# Nanobody design against a Thetidibacter halocola tail fiber protein

The target is a tail fiber protein from Thetidibacter halocola, possibly a single domain of it.

Target sequence: MESYTGTIWLFGGNFCPVGTLPADGRTIAIQEYTALFSLFGTVYGGDGRTNFNLPNIPGPVDGTRYCVNFLGQYPSRS

The binder is a 122-residue nanobody, numbered sequentially along its chain.

Starting sequence: DVQLVESGGGSVQAGGSLRLSCAASGRTSSINEYAWFRQAPGKEREFVVAIRLFDGMASYADSVKGRFTISVDNAKDTVYLQMNSLKPEDTAVYYCAAIRVLISSGKVIYYWGLGTQVTVSS

Computed backbone of the complex, before any changes:
């Protein structure tokens, strides 16, 4: 089982693994990341019509970053 | 509300091994990751390894990859760092950290241990 969509975790590299995006406050398209938008909305900004923002979470030390999972299991198990 | 106590530090000769432990107590159910950091005298704190509790995936700093292994005993809320093939460059105070990510605000709360000294001689 892969990680749930929308989870955020620390990574010790200069890149985020496949299936994740850097939590660097970037603006991304709703139509490309619809599952992520359904979880975040515009909590971190964006127009909520065509785009929304990721959180801006710096790593605790140089050479680290936080990554947002946009693939994997959607948190809908009931 | 989360407290971390490291143990297992000490002195070894180059090429030796040590196993660090980090016992977590308090409100541990909210923790997303555990990590180890280290700080040598006169240097800034640096990343060693982090492990995601959901699936156990770990990411290692390049300087320790292949030599260090992180693991978690969820029943005991204890994190381990197995350090093999130790080098003098690994000499540092090692800190355990617990990481809670607040999705609603995009903020991170860090809980730090007091650290345990590791000295690698020769």
């Amino acid at each position: 089982m892969e990680s749930y969509t929308g989870t955020i975790w620390l990574f010790g590299g200069n890149f985020c693994p496949v299936g994740t995006l850097p939590a660097d406050g970037r603006t991304i398209a709703i139509q490309e990341y619809t599952a992520l938008f359904s979880l975040f909305g515009t909590v971190y900004g964006g127009d909520g019509r065509t785009n929304f923002n990721l959180p801006n979470i710096p790593g605790p030390v140089d050479g680290t970053r936080y990554c947002v999972n946009f693939l994997g299991q959607y948190p809908s198990r009931s | 509300d989360v407290q971390l106590v490291e143990s297992g530090g000490g002195s070894v000769q180059a090429g030796g091994s040590l196993r660090l432990s980090c016992a977590a107590s308090g409100r541990t159910s909210s923790i997303n990751e555990y990590a180890w950091f280290r700080q040598a005298p006169g240097k800034e704190r640096e990343f060693v390894v982090a492990i995601r509790l959901f699936d156990g995936m770990a990411s290692y700093a390049d300087s320790v990859k292949g030599r260090f292994t992180i693991s978690v005993d969820n029943a005991k809320d204890t994190v381990y760092l197995q350090m093999n093939s130790l080098k003098p460059e690994d000499t540092a105070v090692y800190y355990c950290a617990a990481i809670r990510v607040l999705i609603s605000s995009g903020k991170v709360i860090y809980y730090w241990g007091l650290g345990t000294q590791v000295t690698v001689s020769s």

The site centers on a largely hydrophobic target strand, Gly6 to Phe11, with nearby Tyr44, Pro60 and Tyr66. All structures and binding effects described here are computed, not measured. Each step is compared with the parent, the best design up to that point.

## Glu33→Gln

Glu33→Gln in CDR1 is predicted to be beneficial, and it enters the parent. Both residues lie against target Trp9 and Leu10 and hydrogen-bond to the Leu10 backbone. With contacts unchanged, the gain may come from removing a charge that is costly to bury among hydrophobic groups.

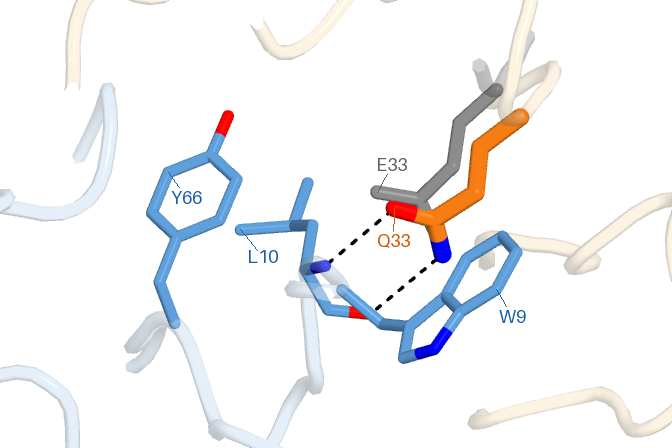
Glu33→Gln beside target Trp9, Leu10 and Tyr66, with the old side chain gray, the new one orange and target residues blue. Only one of the repeated predictions is pictured each time, with dashes for its possible hydrogen bonds; the text goes by what most predictions agree on, which may be fewer bonds.

## Gln33→Tyr/Ser59→Asp

Predicted binding is greatly reduced by Gln33→Tyr/Ser59→Asp, so the parent stays. In the parent, CDR2 Ser59 touches target Phe11 and hydrogen-bonds to the Gly12 backbone, while Gln33 holds Leu10. The variant cannot be placed reliably on the target, leaving the effects of added bulk and charge unresolved.

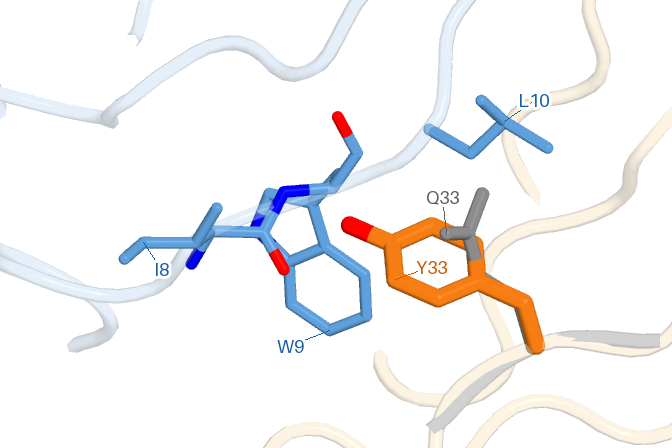
Gln33→Tyr near target Ile8, Trp9 and Leu10, with the variant overlaid on the parent's pose.

## Val101→Ile/Ile103→Tyr

The CDR3 pair Val101→Ile/Ile103→Tyr is predicted to be beneficial, and both edits are kept. Ile101 meets target Ile8, as valine does, with one more carbon. Tyr103 gives up isoleucine's contact with target Phe40 but retains the Ile8 packing and the backbone hydrogen bond to Tyr44. It also adds a hydrogen bond to the Ile8 backbone. Either edit could account for the gain.

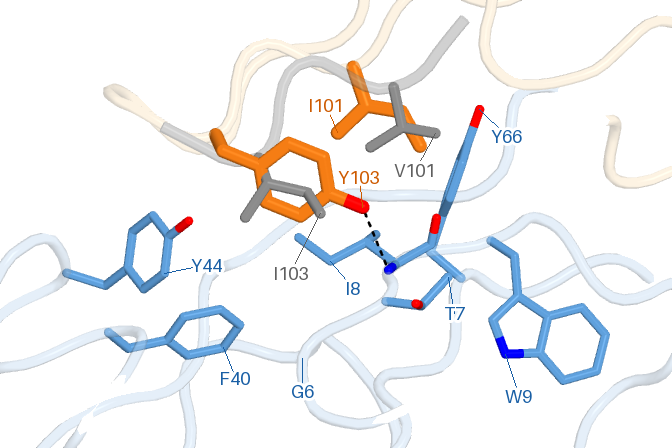
Val101→Ile/Ile103→Tyr among target Ile8, Phe40, Tyr44 and Tyr66.

## Tyr103→Ile/Ser105→Arg/Tyr110→Glu

Tyr103→Ile/Ser105→Arg/Tyr110→Glu, all in CDR3, is predicted to be strongly deleterious and is dropped. Ile103 rests on target Thr7, losing both the packing and the hydrogen bond at Ile8. Residue 105 only grazes target Tyr44 in either form, and Glu110 preserves tyrosine's contact with target Pro60 and hydrogen bond to Tyr66. Position 103 is thus a plausible, though unproven, cause.

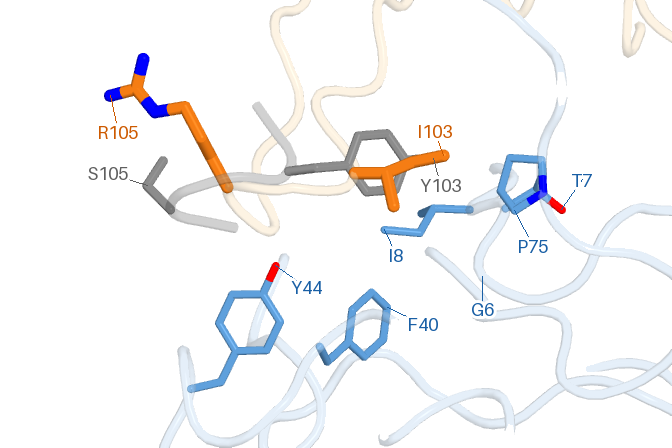
Tyr103→Ile and Ser105→Arg near target Thr7, Ile8 and Tyr44.

## Ser104→Arg/Val108→Ala/Tyr110→Glu

With Ser104→Arg/Val108→Ala/Tyr110→Glu, predicted binding is improved, and this variant becomes the parent. Arg104 brushes target Val43 and Tyr44, where serine brushes only Val43. Ala108 lets go of target Ile57 but stays on Tyr66, and Glu110 again keeps the Pro60 and Tyr66 interactions.

Binder Ile99 and Ile101 now also reach target Tyr66, although Ser59 loses its hydrogen bond. Smaller side chains may let CDR3 settle closer, but no single edit can take the credit.

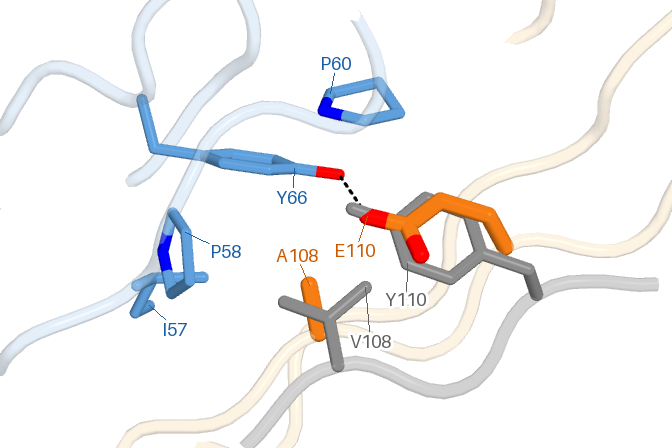
Val108→Ala and Tyr110→Glu around target Ile57, Pro60 and Tyr66.

## Arg52→Lys/Phe54→Glu

Arg52→Lys/Phe54→Glu in CDR2 is predicted to be neutral and is not adopted. Like arginine, Lys52 hydrogen-bonds to target Ser3 and lies on Trp9. Glu54 keeps phenylalanine's contacts with target Tyr4 and Thr7, adding hydrogen bonds to Ser3, Thr7 and the Tyr4 backbone. These may merely repay the cost of stripping water from a carboxylate.

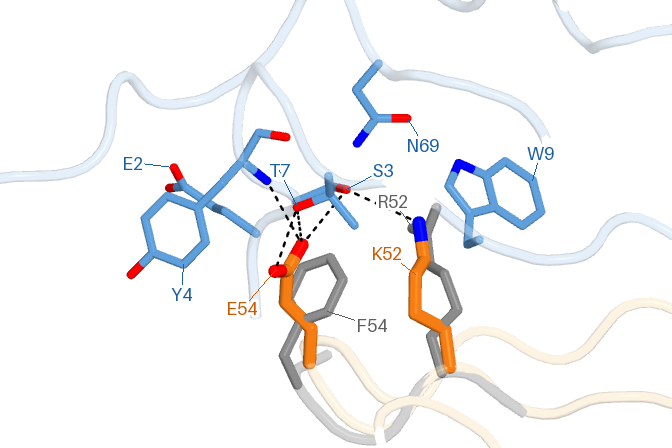
Arg52→Lys/Phe54→Glu beside target Ser3, Tyr4, Thr7 and Trp9.

## Phe54→Ile/Tyr103→Ile/Ser105→Arg

Predicted binding is reduced for Phe54→Ile/Tyr103→Ile/Ser105→Arg, and the parent stands. Ile54 stays on target Tyr4 but trades Thr7 for Trp9, and Arg105 remains marginal. Ile103 contacts target Ile8 and Phe40 but lacks tyrosine's hydrogen bond to the Ile8 backbone. That loss may matter, though the edits cannot be separated.

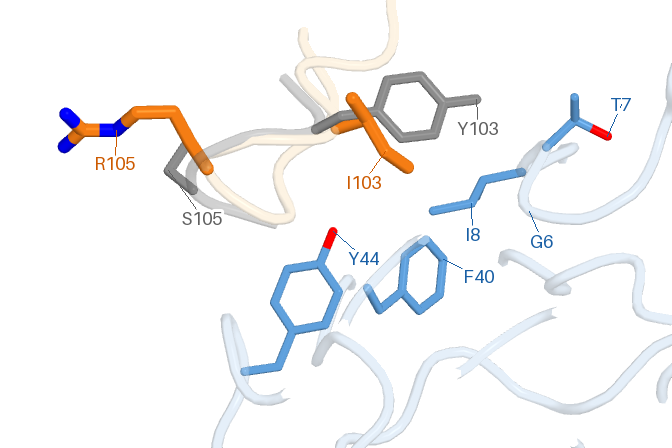
Tyr103→Ile and Ser105→Arg with target Ile8, Phe40 and Tyr44.

## Ile101→Val

Reverting Ile101→Val is predicted to be deleterious, so isoleucine stays. Ile101 spans target Ile8 and Tyr66, whereas valine reaches only Ile8, and several CDR2 contacts rearrange. The extra carbon probably helps fill the space between these two target side chains.

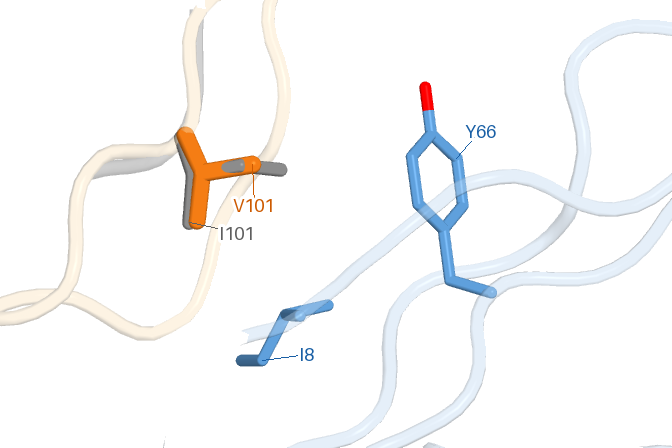
Ile101→Val between target Ile8 and Tyr66.

## Phe54→Tyr/Ser105→Arg/Gly106→Ser

Phe54→Tyr/Ser105→Arg/Gly106→Ser greatly reduces predicted binding and is discarded. Tyr54 adds target Ser3 to the Tyr4 and Thr7 contacts, while Arg105 has no persistent partner. In CDR3, Gly106 skims target Tyr44, Pro55, Asn56 and Ile57; serine presses on Tyr44 and hydrogen-bonds to the Asn56 backbone. These added contacts do not explain the loss.

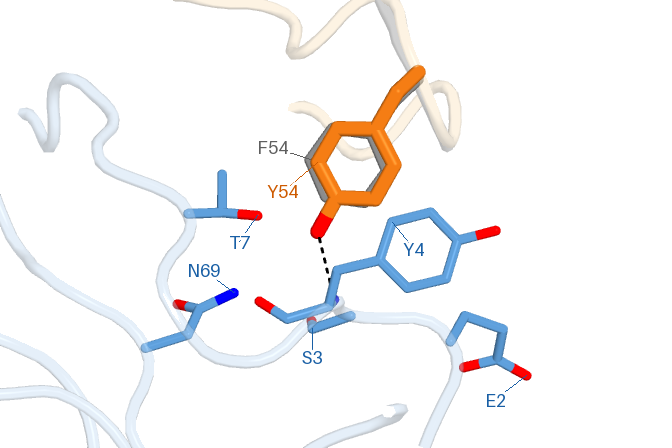
Phe54→Tyr near target Ser3, Tyr4 and Thr7.

## Gly106→Arg

Gly106→Arg alone is predicted to be strongly deleterious, and glycine is retained. Arginine lies against target Tyr44 but no longer approaches Pro55, Asn56 or Ile57, and binder Ser59 loses target Phe11. The loop may need glycine's small size or backbone freedom here, which would also fit the serine variant.

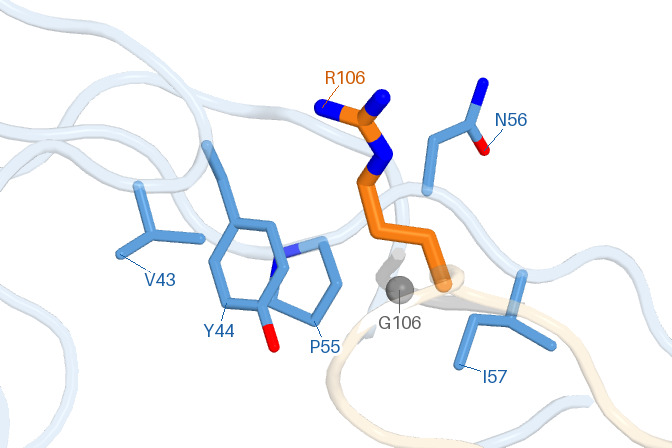
Gly106→Arg beside target Tyr44, Pro55, Asn56 and Ile57.

## Tyr103→Trp/Gly106→Trp

Predicted binding falls sharply with Tyr103→Trp/Gly106→Trp, which is not kept. The nanobody shifts on the target. Trp103 moves to target Thr7 and Pro75, abandoning the hydrogen bonds to Ile8 and Tyr44. Trp106 lands on target Leu39 and Phe40 and hydrogen-bonds to the Gly6 backbone. Binder Phe54 and Ile101 also lose contacts, suggesting that the original fit cannot accommodate both indole rings.

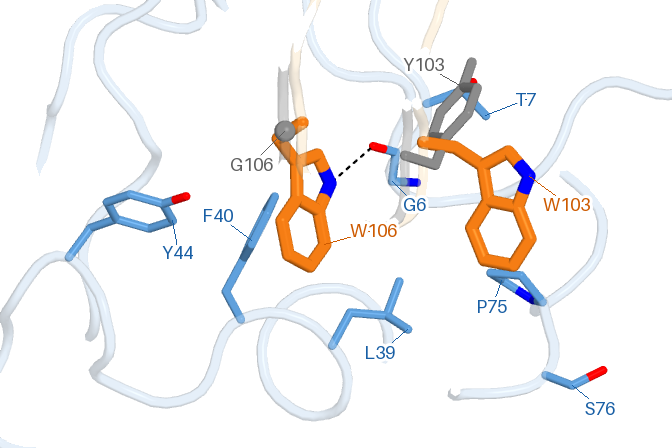
Tyr103→Trp/Gly106→Trp near target Thr7, Leu39, Phe40 and Pro75, with the parent overlaid on the new pose.

## Gln33→Tyr

On its own, Gln33→Tyr is predicted to be strongly deleterious, leaving the parent in place. Tyrosine contacts target Ile8 and Trp9 and hydrogen-bonds to their backbone, but gives up both of glutamine's interactions with Leu10. Binder Ile99 loses Leu10 too. The ring seems a poor fit, which may also explain the earlier result with Ser59→Asp.

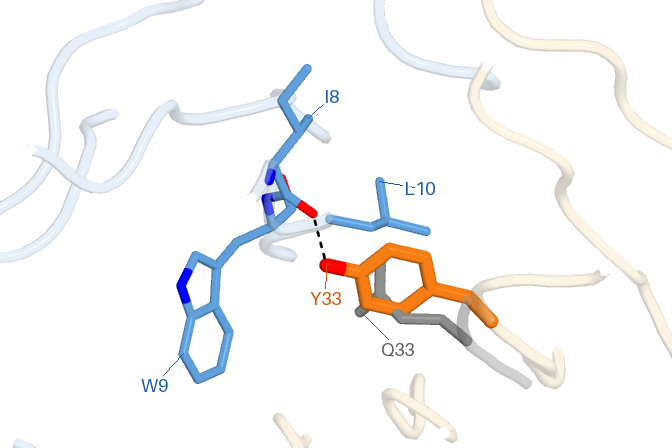
Gln33→Tyr against target Ile8, Trp9 and Leu10.

## Gln33→Ile/Tyr103→Leu

Gln33→Ile/Tyr103→Leu brings a large reduction in predicted binding and is set aside. Ile33 touches target Leu10 but loses Trp9 and the hydrogen bond to the Leu10 backbone. Leu103 contacts target Ile8 and Phe40 and keeps the main-chain link to Tyr44, but has no hydroxyl for the Ile8 backbone. Hydrophobic packing apparently does not replace these polar anchors.

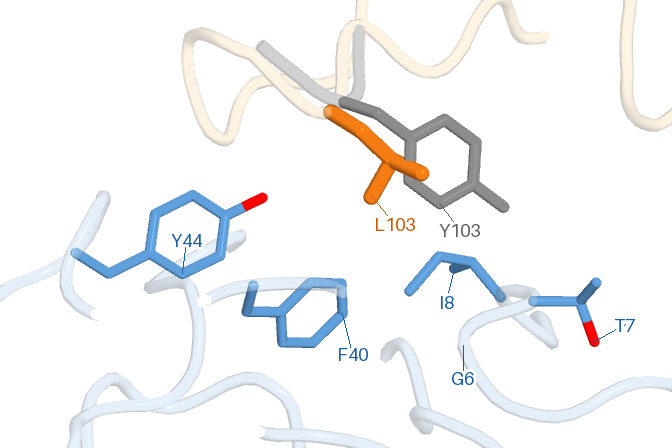
Tyr103→Leu beside target Ile8, Phe40 and Tyr44.

## Ala108→Leu

For Ala108→Leu, predicted binding is greatly reduced, so alanine remains. Leucine adds target Ile57 to the Tyr66 contact. However, binder Ile101 loses target Tyr66, Glu110 loses Pro60, and Tyr103 loses its hydrogen bond to Ile8. Despite some new contacts elsewhere, the larger side chain appears to push its CDR3 neighbors out of place.

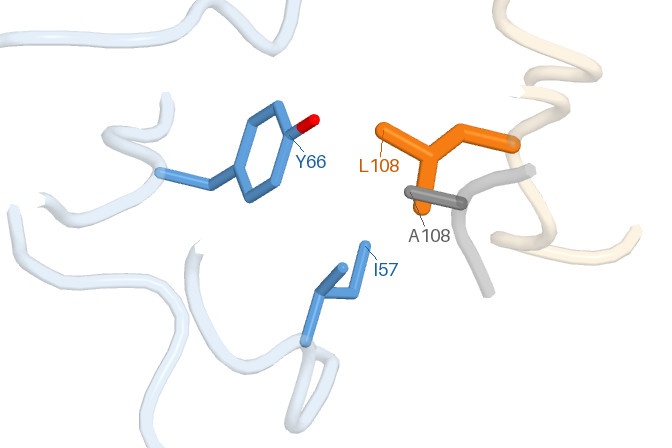
Ala108→Leu next to target Ile57 and Tyr66.

## Ile99→Asn

Ile99→Asn in CDR3 is predicted to be strongly deleterious and is not carried forward. Isoleucine sits between target Leu10 and Tyr66, whereas the asparagine variant yields no dependable binding geometry. A polar amide is probably ill suited to this hydrophobic spot.

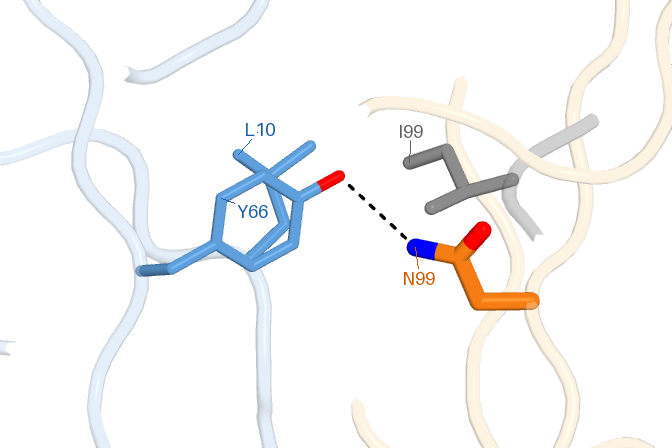
Ile99→Asn at target Leu10 and Tyr66.

## Arg52→Tyr/Ile99→Gln/Tyr103→Ile

Predicted binding is much reduced by Arg52→Tyr/Ile99→Gln/Tyr103→Ile, and the parent is retained. Tyr52 stays on target Trp9 but exchanges the Ser3 hydrogen bond for one to the Leu10 backbone. Gln99 makes only glancing contact with target Leu10 and Tyr66, and Ile103 again lacks the hydrogen bond to Ile8. The weak packing at 99 fits the asparagine result, but all three edits may contribute.

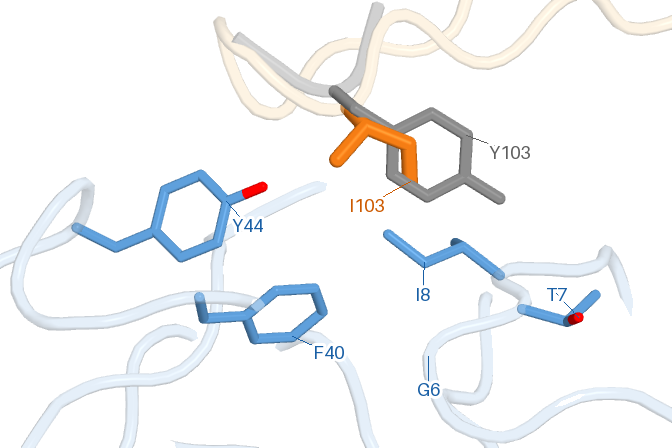
Tyr103→Ile near target Ile8, Phe40 and Tyr44.

## The resulting design and the target's preferences

The best design carries Glu33→Gln/Val101→Ile/Ile103→Tyr/Ser104→Arg/Val108→Ala/Tyr110→Glu. Its predicted binding is greatly improved over the start, and its interface is modelled with confidence.

Final sequence: DVQLVESGGGSVQAGGSLRLSCAASGRTSSINQYAWFRQAPGKEREFVVAIRLFDGMASYADSVKGRFTISVDNAKDTVYLQMNSLKPEDTAVYYCAAIRILYRSGKAIEYWGLGTQVTVSS

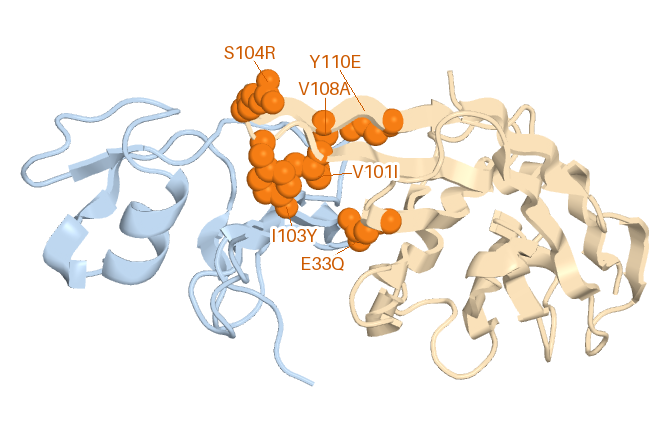
The final complex, with the target pale blue, the binder pale orange and side chains that differ from the start as orange spheres.

The predictions favor close hydrophobic packing on target Ile8, Leu10 and Tyr66, supplied by binder Ile99 and Ile101. They also favor neutral side chains that hydrogen-bond to the target strand's backbone: Gln33 to Leu10 and probably Tyr103 to Ile8, although position 103 is never edited alone.

Around this core, binder Phe37, Glu110 and Trp112 cover target Pro60, and Glu110 hydrogen-bonds to Tyr66, as tyrosine also can. Binder positions 52 and 54, facing target Ser3, Tyr4, Thr7 and Trp9, tolerate a lysine and glutamate pair without predicted gain.

Small residues are favored at binder 106 and 108, namely glycine and alanine. The changes to avoid are added bulk at those positions, a polar amide at 99, a shorter side chain at 101, and an acid or aromatic ring at 33.